Student: A tryptophan stands out on a loop of our target, a glycerophosphoryl diester phosphodiesterase from Pseudomonadota. The binder is a nanobody, numbered sequentially along its chain.

Target: MPRGLLLDTLWSGWLETALTLDCIAVVCNQDLWDGSSVTQARSAGLRLLAYTVNDEWAAQRLTALGIDGIITDRVDLFAPAAG

Starting nanobody: QVQLVESGGGLVQAGDSLRLACAASGITSSIDYMGWFRQAPGKEREYIARISWDGGSTYYADSVKGRYTISRDNAKNTAYLQMNSLKPEDTANYYCAAALAYELGGIELLSLYWGQGTQVTVSS

Modelled complex:
Amino acid sequence: MPRGLLLDTLWSGWLETALTLDCIAVVCNQDLWDGSSVTQARSAGLRLLAYTVNDEWAAQRLTALGIDGIITDRVDLFAPAAG
Amino acid sequence: QVQLVESGGGLVQAGDSLRLACAASGITSSIDYMGWFRQAPGKEREYIARISWDGGSTYYADSVKGRYTISRDNAKNTAYLQMNSLKPEDTANYYCAAALAYELGGIELLSLYWGQGTQVTVSS
């Protein structure tokens, strides 16, 4: 089963821990993603997810950063069919 | 509610030993591993030891390798850190951490939980 490391802060060693635990993804509080953290995680080959993204402006920012996916309570706003 | 409570810290002299314990309660999912971090004054938190919950693997930072031993009691959801040959530079607040595994949509998510810390002070 693929594994993801859930993060609410970028504590020292978060990236190494994700790799040591054989995670394929990091799932970060949306506020943790910026150009530096995205670059670090992507360079390590990890998929990048954000939680909990309920605001359209936040989703647009994360998309612009290249985040691979979001976790949301707002299925009515972010569902593909709801377009 | 997941809670981690550390115990066993204190003031000791260089060369002494201490045993820390971390009891996890409120566990509603599988523990993947338990481990220990420490944070000395003015320094960043350092990841020092980890044990998988099946006991199949351990990790130790070079700074503590050979002096510290991590172990577990799965029946009590408790991890222990035996610290031998303590040095003044081992003085720090020691935090227990547990990674709990949850399944979401075919992915196993690991969520880290932290204790409040227990102070270890090693005088010269």

Tutor: That is target W11, which meets binder L112 and W114. Every structure and effect here comes from computer prediction, without any lab measurement. Each candidate is compared with the parent, the best design so far, and only improvements carry forward.

Student: In CDR3, I107 rests against target P2 and R3. How should I107Q rank against the parent?

Tutor: Below it in predicted binding, with no reliable pose. A polar amide may suit the proline's nonpolar ring less well.

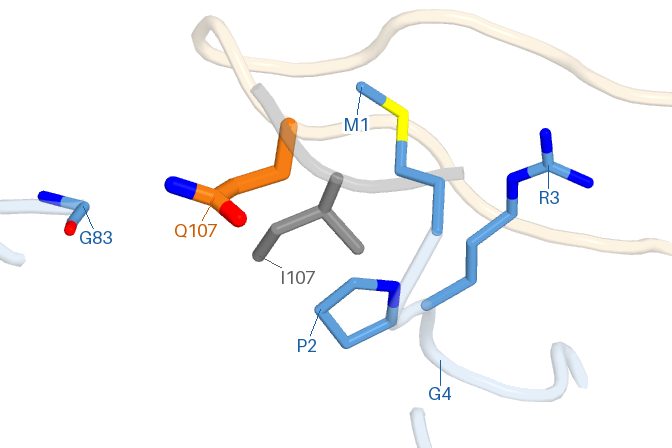
I107Q near target P2 and R3, with the old side chain gray, the new one orange and target residues blue. The close-ups each come from a single predicted structure, whose polar contacts are dashed; a bond that most other predictions lack is treated as absent in the text.

Student: E103 touches target M1, while L110 touches target R3 and L21 and pairs backbones with G4 and L6. Is binding preserved with E103R, I107L and L110G together?

Tutor: No, predicted binding is reduced, and the pose is uncertain. Glycine could remove packing and loosen the paired backbone, but no substitution is isolated here.

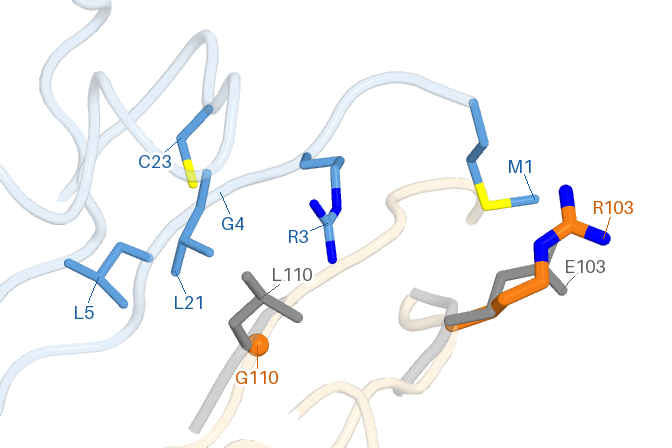
L110G and E103R laid onto the earlier design's pose, near target M1, R3 and L21.

Student: E108 touches target M1, pairs backbones with P2 and G4, and forms a salt bridge with R3. How does E108A stack up?

Tutor: Roughly level in the prediction. Alanine keeps the M1 contact and backbone hydrogen bonds, so the salt bridge seems dispensable here. Binder L110 loses its packing against target R3, while binder E44 gains a hydrogen bond to target S12.

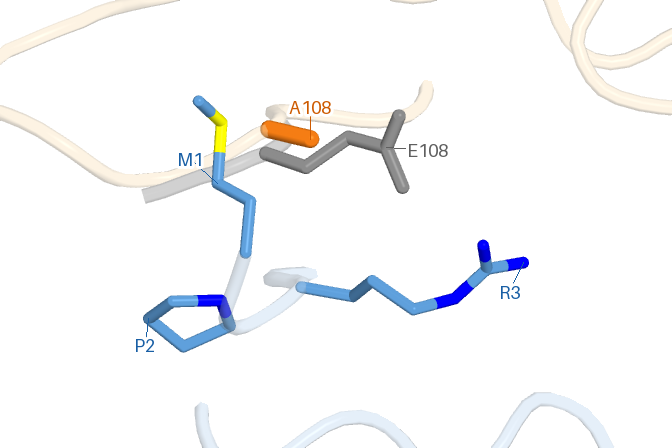
E108A beside target M1, P2 and R3.

Student: Tell me if L110R, replacing the leucine against target R3 and L21, compromises binding.

Tutor: Yes, modelled binding is compromised, and no dependable pose emerges. Arginine probably brings unwelcome positive charge beside R3 and suits L21 poorly.

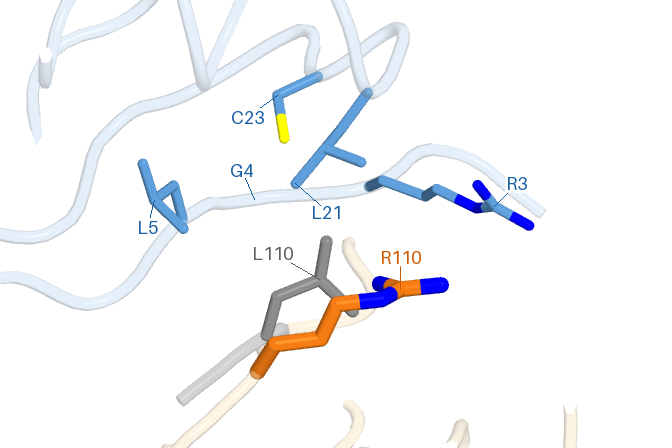
L110R near target R3, L5 and L21.

Student: Y33 in CDR1 leans on target L21, L104 grazes target I71, and L109 covers target G4. Does combining Y33L, L104I and L109F leave binding intact?

Tutor: No, it impairs predicted binding. Phenylalanine might crowd the target backbone, but with three changes and no trustworthy pose, the cause stays open.

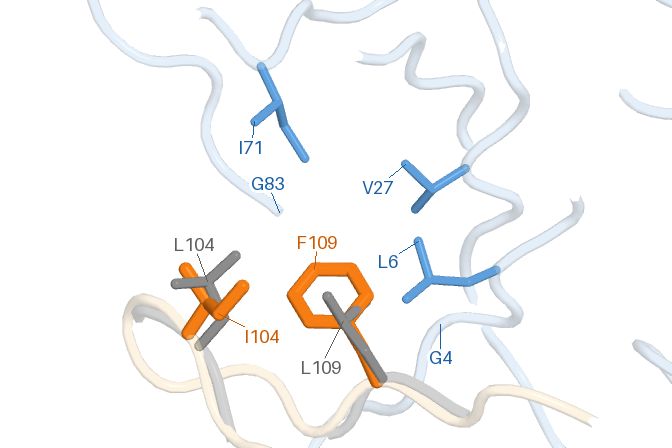
L109F and L104I near target G4, V27 and I71.

Student: G106 only brushes target M1 and P2. Could G106D give a tighter hold?

Tutor: No, the expected hold stays similar. Aspartate makes the same glancing contacts, so its charge probably stays in water.

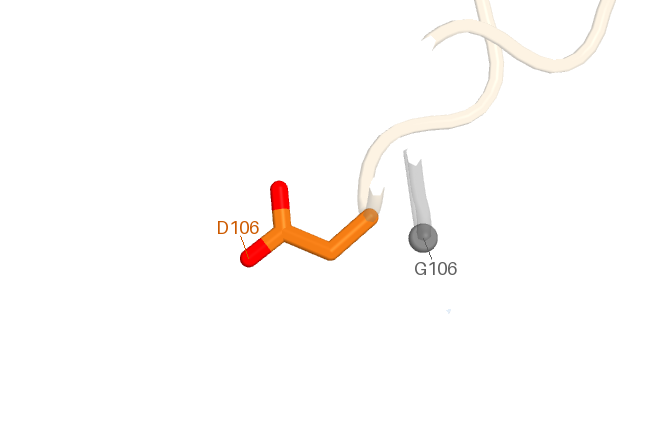
G106D, with no target residue close enough to draw.

Student: How should Y33T rank, replacing the ring against target L21?

Tutor: Above the parent in predicted binding, so it carries forward. Threonine hardly reaches L21, and contacts alone don't explain the gain. Perhaps a smaller side chain lets its neighbors settle better.

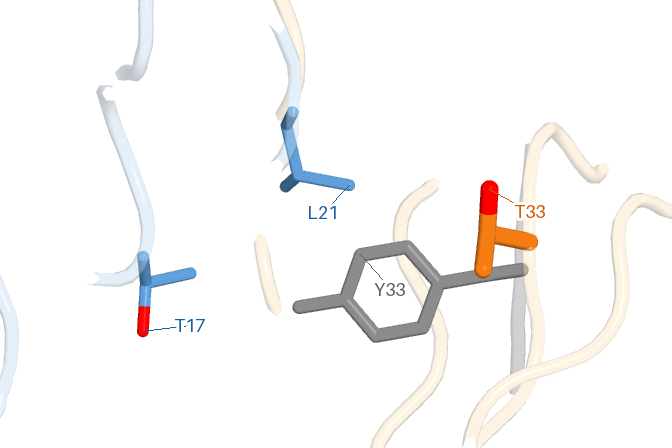
Y33T near target T17 and L21.

Student: Is binding preserved with L110E, which puts an acid where leucine meets target R3 and L21?

Tutor: No, predicted binding falls sharply, leaving no reliable pose. Both charges fare badly here, suggesting that nonpolar packing matters more than an opposite charge near R3.

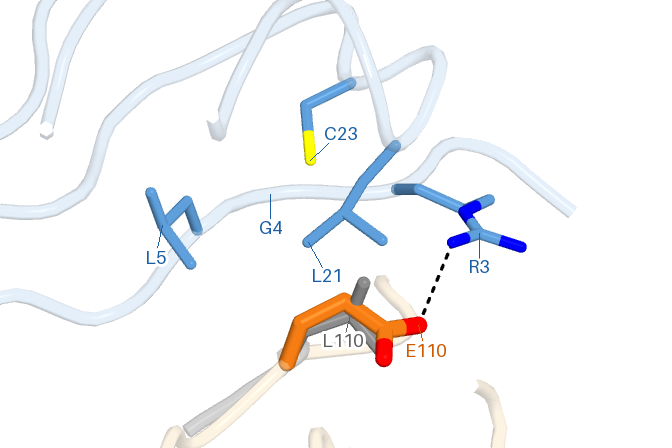
L110E near target R3, L5 and L21.

Student: L112 lies against target W11. How does L112F stack up?

Tutor: Ahead in the prediction, and it becomes the parent. Phenylalanine keeps W11 and adds target L5, T17 and L21. Its broad ring seems to fill a largely hydrophobic patch between loop, strand and helix.

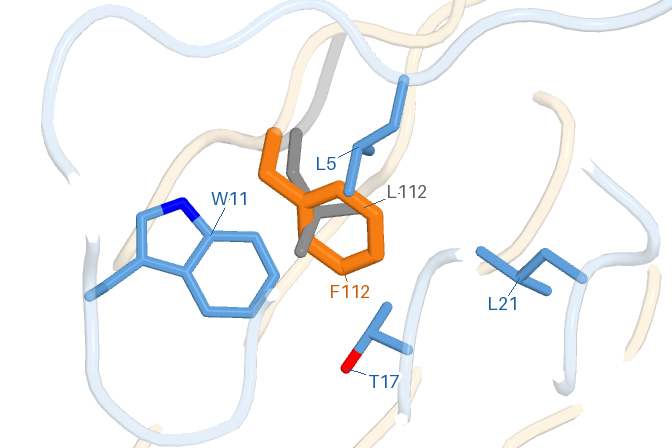
L112F among target L5, W11, T17 and L21.

Student: In this parent, L104 skims target I71, I107 rests on target P2, and S111 grazes target L6. Tell me if combining L104Y, I107L and S111R compromises binding.

Tutor: It doesn't; it strengthens predicted binding, and all three stay. Y104 packs against target I71, V75 and F78, L107 keeps P2, and R111 lies along target L6 and forms a salt bridge with D8. Wider hydrophobic coverage and charge pairing could both help, but the credit can't be divided.

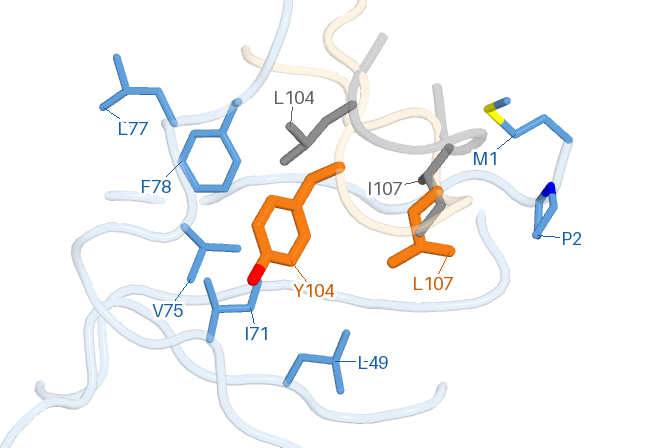
I107L and L104Y near target P2, I71, V75 and F78.

Student: D54 in CDR2 has no consistent target contact. Does D54S leave binding intact?

Tutor: Yes, essentially untouched in the prediction. Serine finds no lasting partner either, which probably explains it.

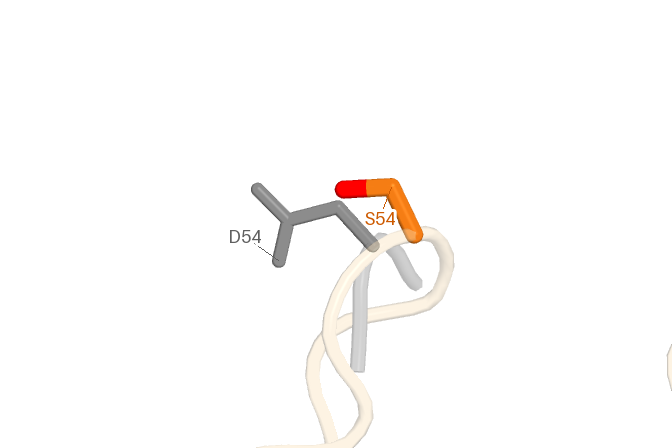
D54S, with no target residue near enough to show.

Student: E103 touches target M1 and now pairs backbones with A79. Could E103R alone tighten the hold?

Tutor: No, the computed hold stays similar. Arginine keeps M1 but loses the A79 bond. Tolerating a reversal suggests that charge matters little here.

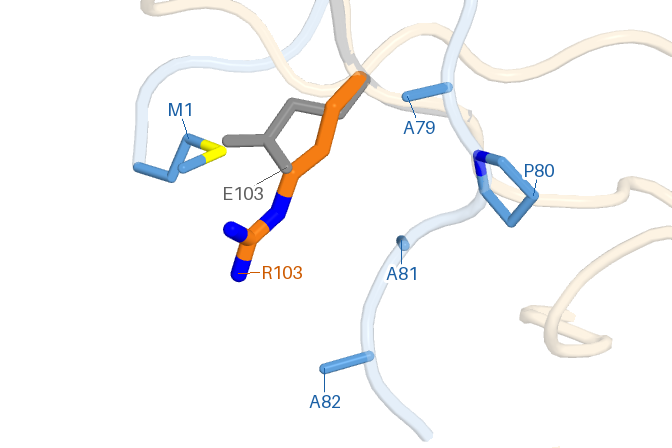
E103R near target M1 and A79.

Student: Y104 covers target I71, V75 and F78. Where should Y104F rank?

Tutor: Level with the parent in predicted binding. Phenylalanine retains only the I71 packing, so neither the hydroxyl nor the wider contact appears essential.

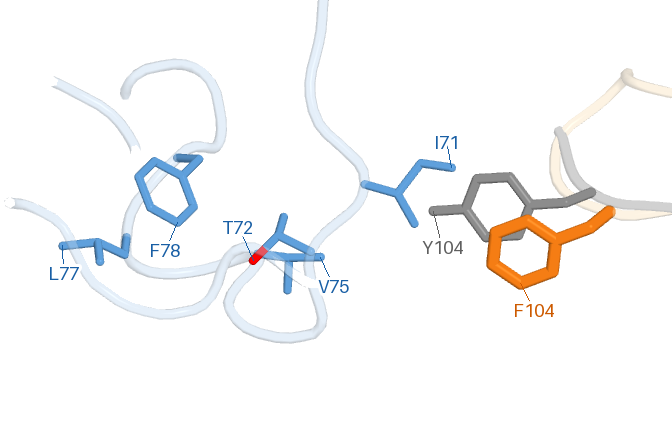
Y104F near target I71, V75 and F78.

Student: A101 shares a backbone hydrogen bond with target A81. Is binding preserved with A101Q?

Tutor: Yes, essentially preserved, as modelled. The bond persists, plausibly because it needs no particular side chain.

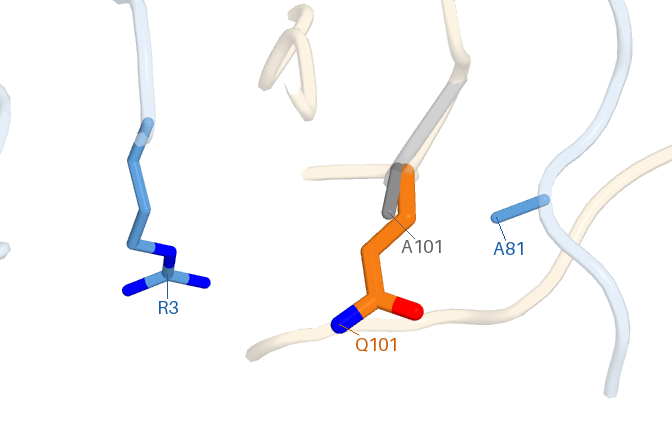
A101Q beside target R3 and A81.

Student: T33 grazes target L21, E103 meets target M1 and A79, and E108 lies along target M1 through G4, bridging to R3. How does a candidate with T33Y, E103R and E108N stack up?

Tutor: Far behind in predicted binding. Y33 contacts L21 and hydrogen-bonds to R3, and binder L107 gains target I24. However, the A79 bond and position 108's salt bridge vanish, and binder L110 loses L21. Tyrosine may displace that leucine, which would fit the earlier gain from Y33T, but the substitutions could also be acting together.

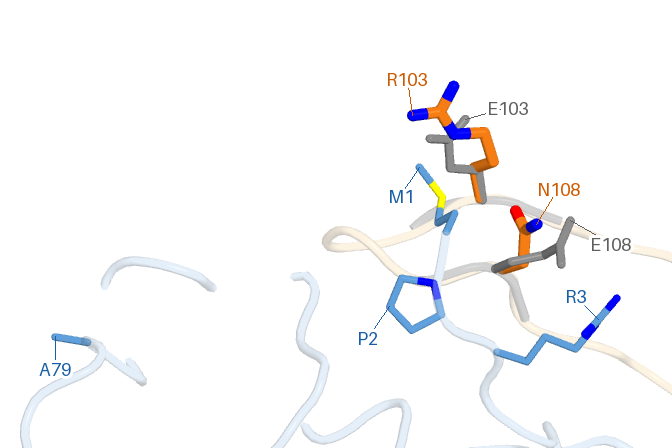
E108N and E103R near target M1, R3 and A79.

Student: F112 contacts target L5, W11, T17 and L21. Tell me if F112I compromises binding.

Tutor: Yes, expected binding suffers. Isoleucine keeps L5 and W11 but loses the helix residues T17 and L21, although binder T33 now packs against L21. Like leucine, it seems to lack the ring's reach.

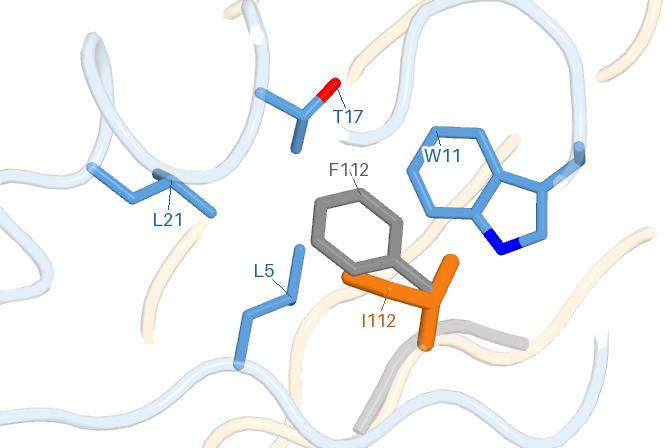
F112I among target L5, W11, T17 and L21.

Student: S29 in CDR1 touches target P80 and hydrogen-bonds to the backbone of A81. Does S29G leave binding intact?

Tutor: Yes, predicted binding is essentially unchanged. Glycine keeps neither contact, so they probably contribute little.

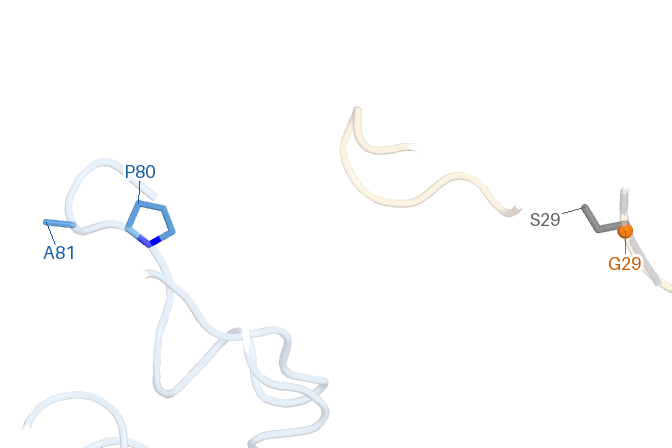
S29G beside target P80 and A81.

Student: T33 only skims target L21. Could T33N give a tighter hold?

Tutor: No, the modelled hold stays similar. Asparagine also skims L21, while binder R50 loses its hydrogen bond to the backbone of target T20. Either modest polar side chain seems to fit.

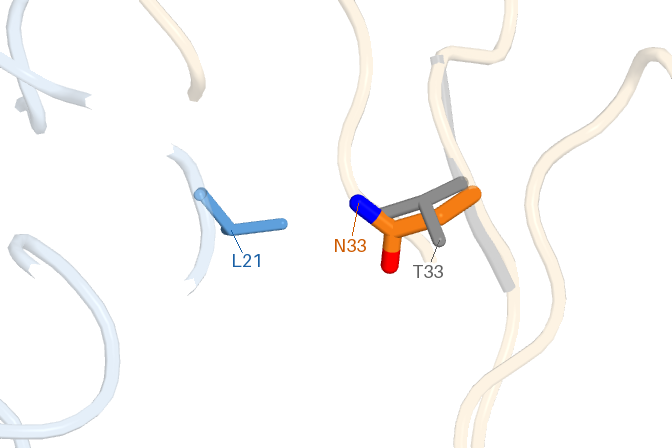
T33N near target L21.

Student: L109 sits over target G4. How should L109D rank?

Tutor: Below the parent in predicted binding. Aspartate makes only faint contact with target G4, L6 and V27. This nonpolar strand surface likely offers a charge little compensation for shedding water.

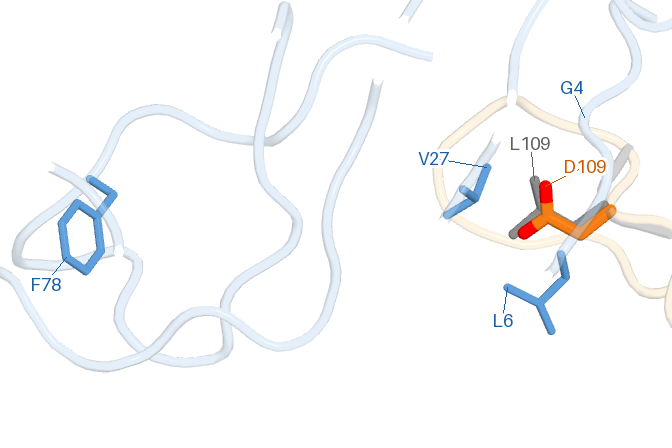
L109D near target G4, L6 and V27.

Student: Which candidate is best overall?

Tutor: The one carrying Y33T, L104Y, I107L, S111R and L112F. Its predicted binding is far better than the start's, and its interface is modelled with confidence.

Final nanobody: QVQLVESGGGLVQAGDSLRLACAASGITSSIDTMGWFRQAPGKEREYIARISWDGGSTYYADSVKGRYTISRDNAKNTAYLQMNSLKPEDTANYYCAAALAYEYGGLELLRFYWGQGTQVTVSS

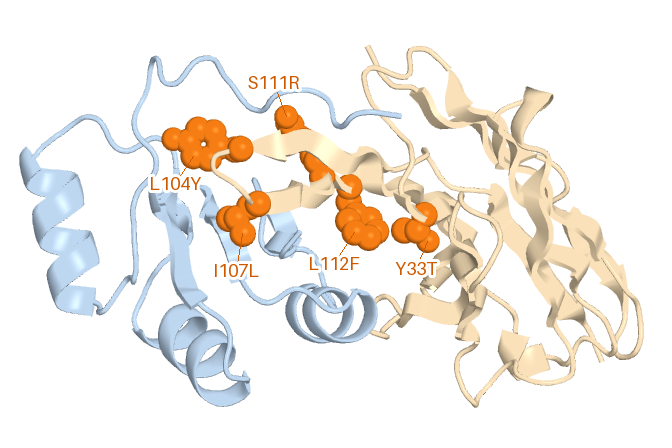
The final complex, with the target pale blue, the binder pale orange and side chains that differ from the start as orange spheres.

Student: So what does this target want from a binder?

Tutor: The predictions favor a CDR3 whose backbone at 108 and 110 pairs with target P2, G4 and L6, supported by hydrophobic side chains. That means leucines at 109 and 110, and phenylalanine at 112 reaching from target W11 to the helix. They also favor, as a group, an aromatic at 104 against target I71, leucine at 107 against P2, and arginine at 111 beside D8. Binder position 33 does better with a small polar residue than with tyrosine.

Binder positions 29, 54, 101, 103, 106 and 108 tolerate the single substitutions tried. The predictions argue against glutamine at 107, aspartate at 109, either charge at 110, and trading the ring at 112 for a smaller aliphatic side chain.